# Minibinder substitutions against a Pseudomonadota restriction endonuclease domain-containing protein

Target sequence, possibly a single domain: MFQLEVKRWLMEYRFPPSDGWNLTVDVDAMERANGGRHTAGKKEVAAVAEAALRSAGAHIVAHPVHGRADMVATKPGAPTFVIEVEGDSSRQKEQAMYSALGQLILSMGSADENIKYLLAVPDSKEWERQLLKIPARVKLQLGLEALLVSERGIRLV

Starting 65-residue minibinder: RDYLAEARRATDEAQREQVIRALQDDYAAQADEDDDDPLRDFLEIALEILEYWRALRRRRRRRRR

Here is the predicted structure of the unmutated complex.
């Protein structure tokens, strides 16, 4: 499951605009052209996922405040969710984990609001093994949730 | 390498990013699919840095009124 597909299915199951979520989704040129920086030949798959995001009411734009986040979800009465997304690629999952976690730490360092952080990855054994390396205490201290995403649903780790 | 000392010297967002990226690169080089220790160590150091930056920001707000 490529990065933009993870964004689509996370929206559909966790942050649907039909349930009152205001959702921004950052889609860069490599996601559109190839499915991501470490991917090739996934332009048609990416186009399907982007069309589903637009059709559901997501805003395909970088968030004006949390501009480096992959997705930002808001709803009246809920905390703001700042979301990092990883997808399948030629990059090792261990390397992607460090990159995603580093980005989240930087986002946390500049925030001073009621914000929760999400790390969302494909629902696979290999990704689940990576998410399980994050100690439960660390997730609690960071206000971080880790999610496994598929076309059939999401699982909290 | 003393990432906390580097974090204490960081004065802007670019320098803070440089500290975190250096930390992640060093621990990513030790990454092993079956070994949790490098990721845990990375997160423990990163959490300490984050708590320092958050505490510093609270002090600056109090001083500025």
């Amino acid at each position: 499951m490529f990065q933009l597909e993870v964004k689509r299915w996370l929206m559909e199951y966790r942050f649907p605009p039909s349930d009152g979520w205001n959702l921004t989704v950052d889609v860069d040129a490599m996601e559109r052209a190839n499915g991501g920086r470490h991917t090739a030949g996934k332009k048609e798959v990416a186009a399907v996922a982007e069309a589903a995001l637009r059709s559901a009411g997501a805003h395909i734009v970088a968030h004006p405040v949390h501009g480096r986040a992959d997705m930002v979800a808001t709803k009246p009465g809920a905390p703001t969710f700042v979301i990092e997304v990883e997808g399948d690629s030629s990059r090792q999952k261990e390397q992607a984990m460090y990159s995603a976690l580093g980005q989240l730490i930087l986002s946390m360092g500049s925030a001073d609001e009621n914000i929760k952080y999400l790390l969302a990855v494909p629902d696979s054994k290999e990704w689940e093994r990576q998410l399980l390396k994050i100690p439960a205490r660390v997730k609690l201290q960071l206000g971080l949730e880790a999610l496994l995403v598929s076309e059939r649903g999401i699982r909290l780790v | 390498r003393d990432y906390l000392a580097e974090a204490r010297r960081a004065t802007d967002e670019a320098q803070r990013e440089q500290v975190i990226r250096a930390l992640q690169d060093d621990y990513a080089a030790q990454a092993d699919e079956d070994d949790d220790d490098p990721l845990r160590d990375f997160l423990e150091i990163a959490l300490e840095i984050l708590e320092y930056w958050r505490a510093l920001r609270r002090r600056r707000r109090r001083r500025r009124r």

The site was mostly helical. The binder's second and third helices lay against target Tyr98 and a nonpolar surface including Leu101, Ile105, Leu106, Met108, Val138 and Leu142. The target also presented charged side chains, among them Arg68, Glu94, Asp112, Lys133 and Arg137. All structures and binding outcomes here were computed predictions, not measurements.

## Trial 1: E17D, A31V, D36I

The binder with E17D, A31V and D36I was predicted to be a far weaker hit than the starting design, which remained the current lead. Binder Asp17 kept the salt bridge to target Arg68, and Ile36 still met target Lys133. In the binder's loop, Val31 reached beyond target Glu94 to Gln95 and Tyr98. Backbone hydrogen bonds to target Gln95 and Lys133 disappeared, perhaps outweighing that extra packing.

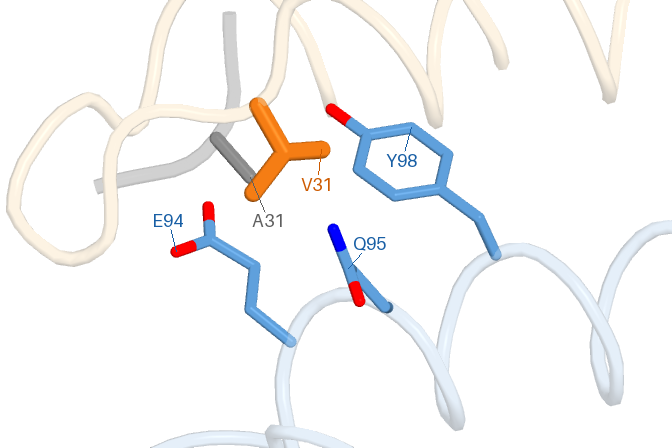
A31V beside target Glu94, Gln95 and Tyr98, with the old side chain gray, the new one orange and target residues blue. Only one of the repeated predictions is pictured each time, with dashes for its possible hydrogen bonds; the text follows the consensus of the predictions, so the two can differ.

## Trial 2: E17D, A28D, E33D

Taken together, E17D, A28D and E33D appeared to strongly disfavor predicted binding. Binder Asp17 and Asp33 kept their salt bridges despite being shorter. In helix 2, Asp28 lost alanine's backbone hydrogen bond to target Gln95 and its contact with Tyr98, suggesting that a carboxylate fitted poorly beside that ring.

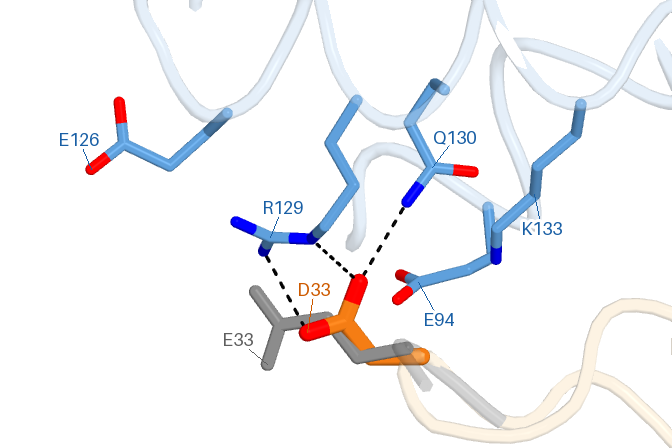
E33D with target Glu94, Glu126, Arg129, Gln130 and Lys133.

## Trial 3: I20F, Y27I, L43F

The computed binding call for I20F, Y27I and L43F was a large loss. Binder Ile20 had rested against target Gly102, Ile105 and Leu106, Tyr27 against target Tyr98, and Leu43 against target Leu101, Ile134 and Val138. The phenylalanines may have been too bulky, but the variant could not be placed reliably enough to tell.

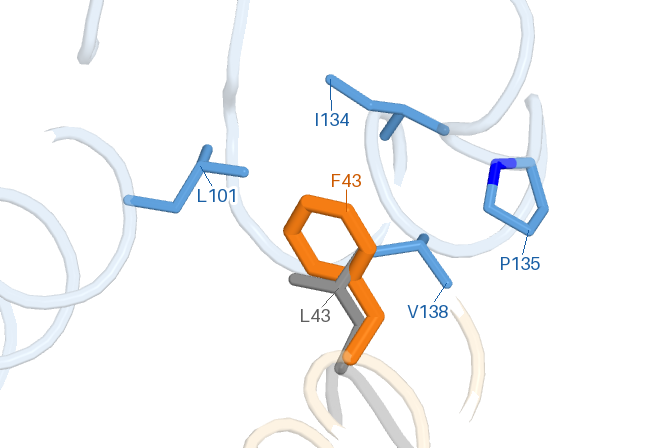
L43F with target Leu101, Ile134, Pro135 and Val138.

## Trial 4: I20V, Q24L, Y27N

I20V, Q24L and Y27N, all in helix 2, were predicted to impair binding severely. Contact with target Gly102 passed from binder position 20 to Leu24, and binder Arg61 lost its salt bridge to target Asp112. Asn27 still met target Tyr98, though a small amide plausibly covered it less well than an aromatic ring.

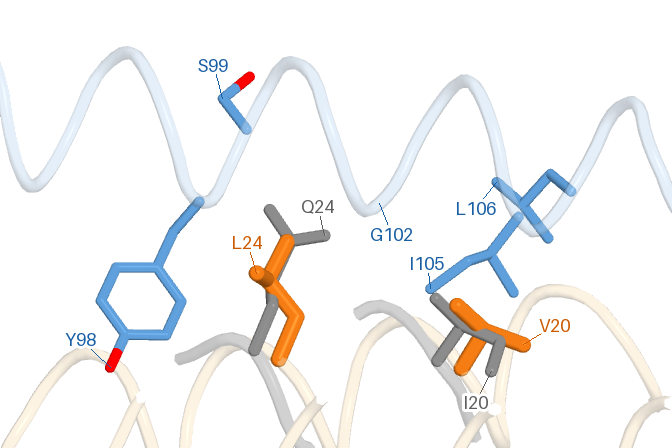
I20V and Q24L with target Tyr98, Gly102, Ile105 and Leu106.

## Trial 5: D36G, L47I, R64A

The binder with D36G, L47I and R64A was modelled as a hit comparable to the current lead, which was retained. In helix 3, Gly36 largely let go of target Lys133, while Ile47 exchanged target Gln141 for Val138 and kept Leu142. Binder position 64 had no lasting partner before or after. Gains and losses may have balanced.

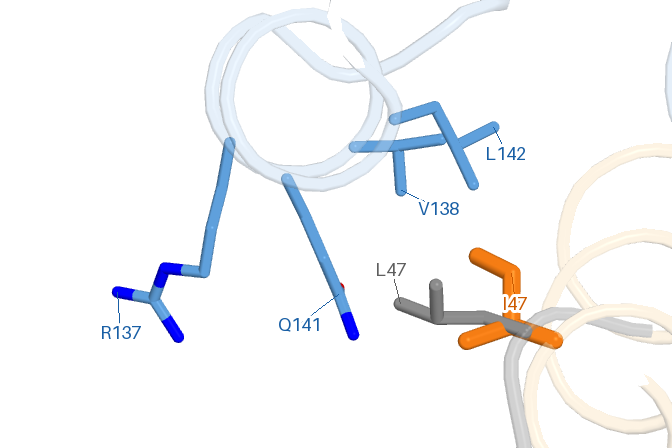
L47I with target Arg137, Val138, Gln141 and Leu142.

## Trial 6: I20V, L43M, E44M

As a set, I20V, L43M and E44M appeared binding-neutral in the prediction and were not kept. Binder Val20 held isoleucine's contacts, and flexible Met43 added target Pro135. Met44 gave up the salt bridge to target Arg137, a cost possibly offset by wider nonpolar contact from binder Met43 and Leu39.

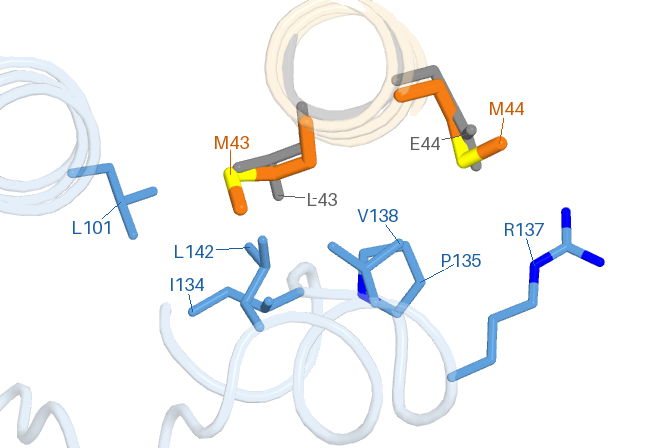
L43M and E44M with target Leu101, Ile134, Pro135, Arg137 and Val138.

## Trial 7: E17Q, A31P, P38L

The predicted binding call for E17Q, A31P and P38L was a loss. Neutral binder Gln17 made a hydrogen bond to target Arg68 in place of the salt bridge. Pro31 lost alanine's contact with target Glu94, and Leu38, like the proline before it, only grazed target Tyr98. Binder Glu33 also lost its salt bridge to target Arg129, so poorer charge pairing may have contributed.

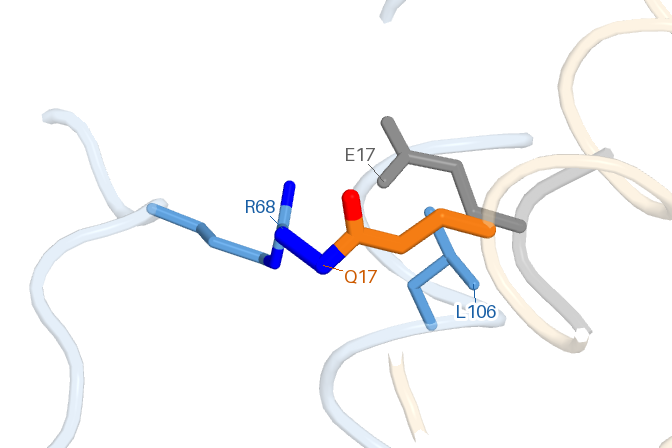
E17Q with target Arg68 and Leu106.

## Trial 8: Y27V, A28V, E33R

Y27V, A28V and E33R were expected to impair binding greatly. Binder Tyr27 and Ala28 had both touched target Tyr98, and Glu33 had paired with target Arg129. An arginine there could have been repelled by target Arg129 and Lys133, but no dependable bound arrangement emerged to support that idea.

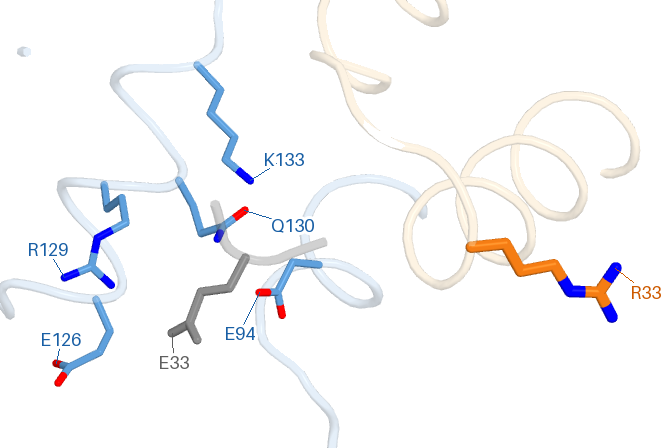
E33R, laid onto the earlier design's pose, with target Glu94, Arg129 and Lys133.

## Trial 9: Q24K, A31L, D32Q

With Q24K, A31L and D32Q, the binder was a predicted hit on a par with the current lead and did not replace it. Binder Lys24 stayed against target Tyr98, and Leu31 spread from target Glu94 onto Gln95 and Tyr98. Gln32 lost the backbone hydrogen bond to target Lys133, but binder Asp37 picked up target Lys133 and Tyr98, perhaps compensating.

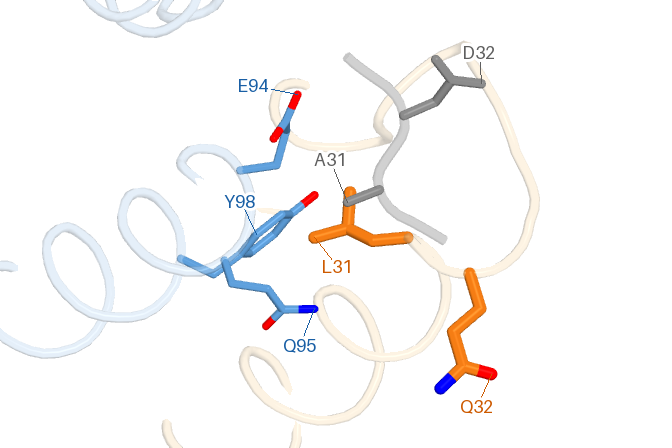
A31L and D32Q with target Glu94, Gln95 and Tyr98.

## Trial 10: A28G, A31L, R54K

In combination, A28G, A31L and R54K appeared to disfavor modelled binding. Binder Leu31 made the same contacts as in trial 9, and position 54 remained marginal. Gly28 nearly lost touch with target Gln95 and Tyr98. Glycine removes a methyl group and tends to loosen helices, making it a plausible cause, although it was not tested alone.

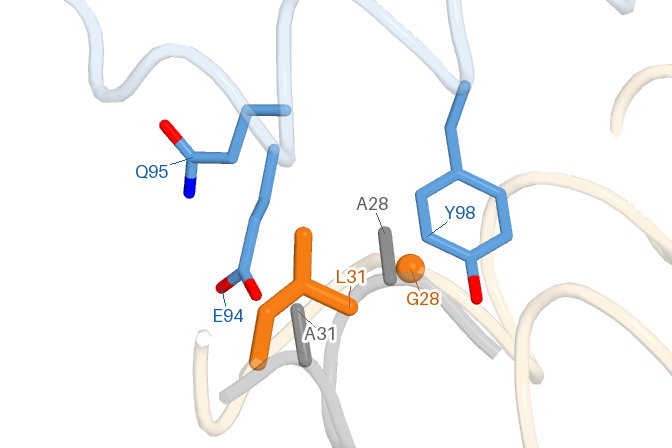
A31L and A28G with target Glu94, Gln95 and Tyr98.

## Trial 11: Q24T, D32S, D36E

The computed binding call for Q24T, D32S and D36E was a gain, and this variant became the current lead. All three positions loosened their contacts: binder Thr24 with target Tyr98, and Ser32 and Glu36 with target Lys133. Elsewhere, binder Arg21, Ala31 and Phe42 gained packing against target Leu106, Gln95 and Ile105, respectively. The binder may have settled differently, since the substituted residues' own contacts did not explain the gain.

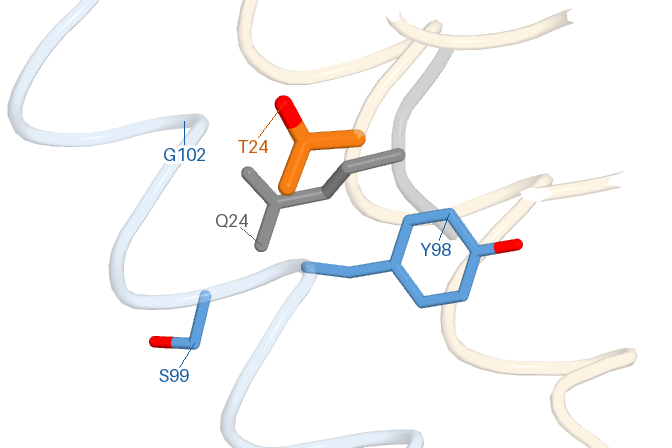
Q24T with target Tyr98, Ser99 and Gly102.

## Trial 12: E33F, L47F, L50F

E33F, L47F and L50F were predicted to impair binding sharply relative to the new lead. Binder Phe33 lost the loop's backbone hydrogen bond to target Glu94. In helix 3, Phe47 kept only target Gln141, while Phe50 traded target Ile105 for Leu142. Rigid rings may have matched this surface less well than leucines.

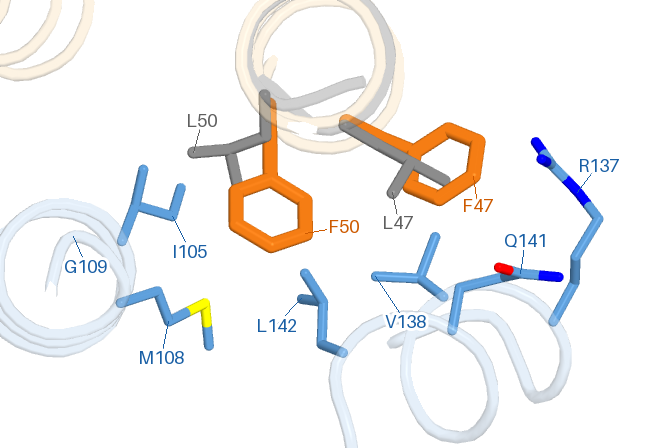
L47F and L50F with target Ile105, Met108, Gln141 and Leu142.

## Trial 13: R21H, L47Y, R54M

The binder carrying R21H, L47Y and R54M was modelled as a far weaker hit than the current lead. Binder His21 only brushed target Leu106, where arginine had packed, and Met54 had no lasting partner. Tyr47 kept target Gln141 and Leu142, so its contacts showed no clear defect, although an aromatic residue there again accompanied a large loss.

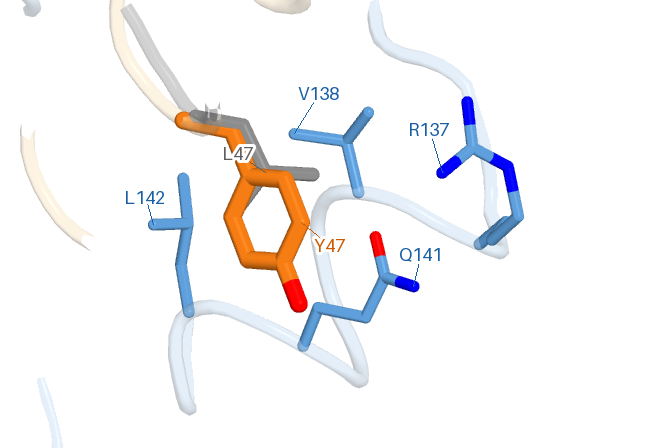
L47Y with target Arg137, Val138, Gln141 and Leu142.

## Trial 14: I20L, E36M, L47I

Taken together, I20L, E36M and L47I appeared to disfavor predicted binding. Binder Leu20 kept target Ile105 and Leu106, Met36 reached target Lys133, and Ile47 added target Val138. These contacts did not account for the loss. It may have arisen nearby, where binder Arg40 and Leu43 parted from target Pro135 and Leu101, respectively.

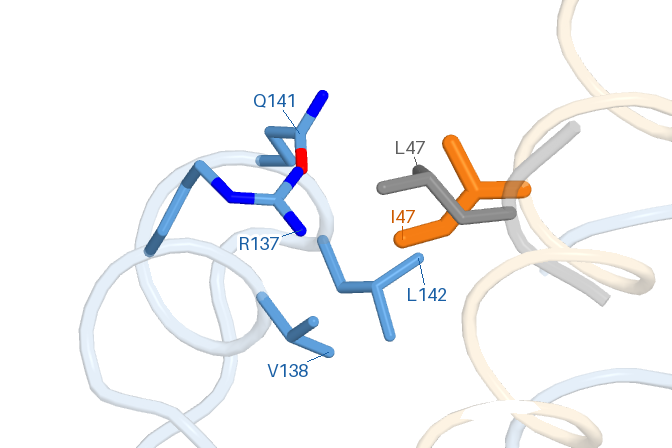
L47I beside target Arg137, Val138, Gln141 and Leu142.

## Trial 15: R21Y, E33T, F42M

The modelled binding call for R21Y, E33T and F42M was a loss. Binder Tyr21 removed a positive charge near target Arg68 and hydrogen-bonded to it and Gln103, while Thr33 added a backbone hydrogen bond to target Lys133. However, binder Met42 and Leu50 lost target Ile105, and Leu43 lost target Leu101. The polar gains perhaps failed to repay that nonpolar packing.

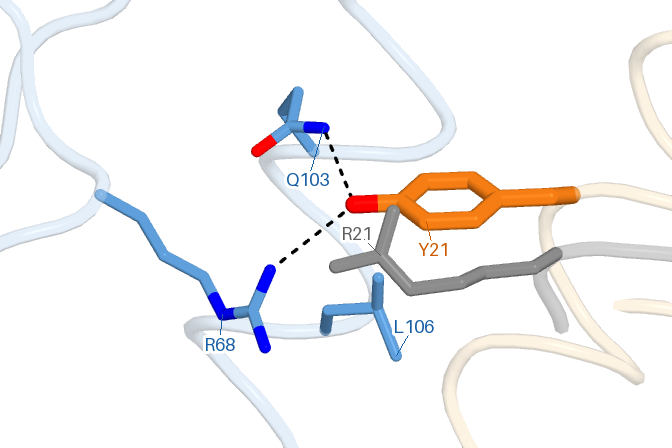
R21Y with target Arg68, Gln103 and Leu106.

## Trial 16: R16Y, P38L, L47I

R16Y, P38L and L47I were predicted to improve binding and were carried into the current lead. Binder Tyr16 lay against target Gly109, whereas arginine had lacked a stable partner; glycine leaves backbone exposed for a ring to cover. Leu38 closed onto target Tyr98, and Ile47 exchanged target Gln141 for nonpolar Val138. Binder Asp35 gained a hydrogen bond to target Tyr98 and a salt bridge to Lys133. P38L and L47I had each appeared in losing sets, which hinted at a role for Tyr16 or the combination without isolating either.

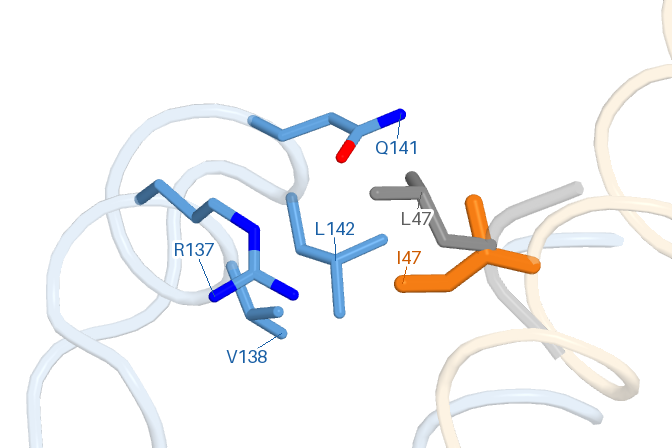
L47I among target Arg137, Val138, Gln141 and Leu142.

## Trial 17: T11R, A22D, R40V

The binder with T11R, A22D and R40V was a predicted hit comparable to the current lead, which stayed in place. Binder positions 11 and 22 remained off the interface. Val40 removed a positive charge near target Arg137 and met Pro135, but these seemingly helpful changes brought no clear benefit.

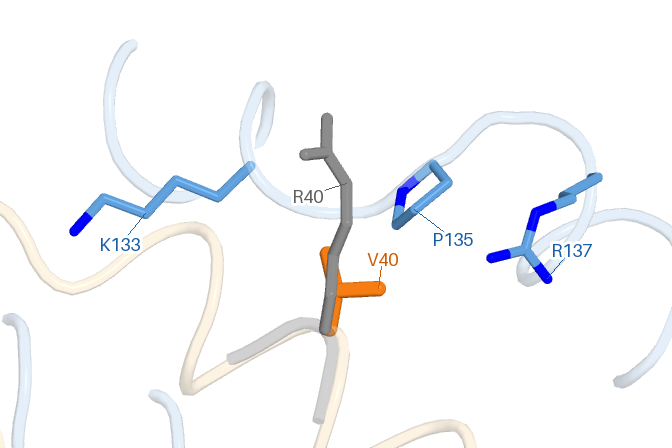
R40V with target Lys133, Pro135 and Arg137.

## The final design and what the target wants

The best design overall combined R16Y, Q24T, D32S, D36E, P38L and L47I: RDYLAEARRATDEAQYEQVIRALTDDYAAQASEDDEDLLRDFLEIAIEILEYWRALRRRRRRRRR

It was predicted to bind better than the start, with a confidently modelled interface.

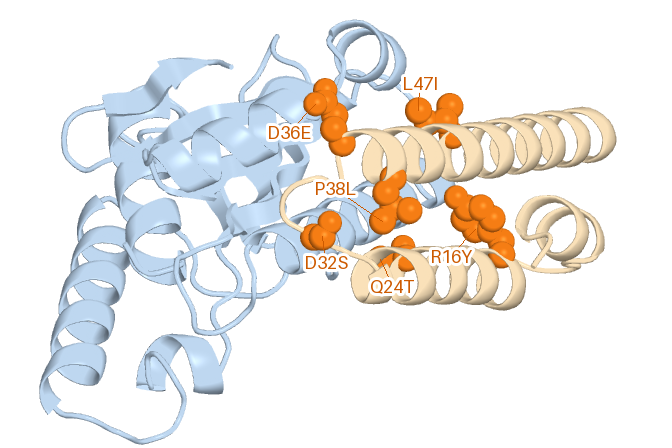
The final complex, with the target pale blue, the binder pale orange and substituted side chains as orange spheres.

The predictions favored a binder that surrounded target Tyr98, using aromatic Tyr27 and Phe42, small Ala28, aliphatic Leu38 and Leu39, and a hydrogen bond from Asp35. Aliphatic side chains at binder positions 20, 43, 46, 47 and 50 covered the target's nonpolar surface, with Tyr16 and Trp53 over target Gly109. Complementary charges completed the interface: binder Glu17, Asp35 and Glu44 met target Arg68, Lys133 and Arg137, respectively, and binder Arg57 and Arg61 met target Asp112. Binder positions 24, 32 and 36 tolerated several side chains.

Because substitutions came in sets, the cautions are inferences. The predictions disfavored every set that replaced binder Glu17, Arg21, Tyr27, Ala28 or Glu33, and every set that put an aromatic ring at position 20, 43, 47 or 50.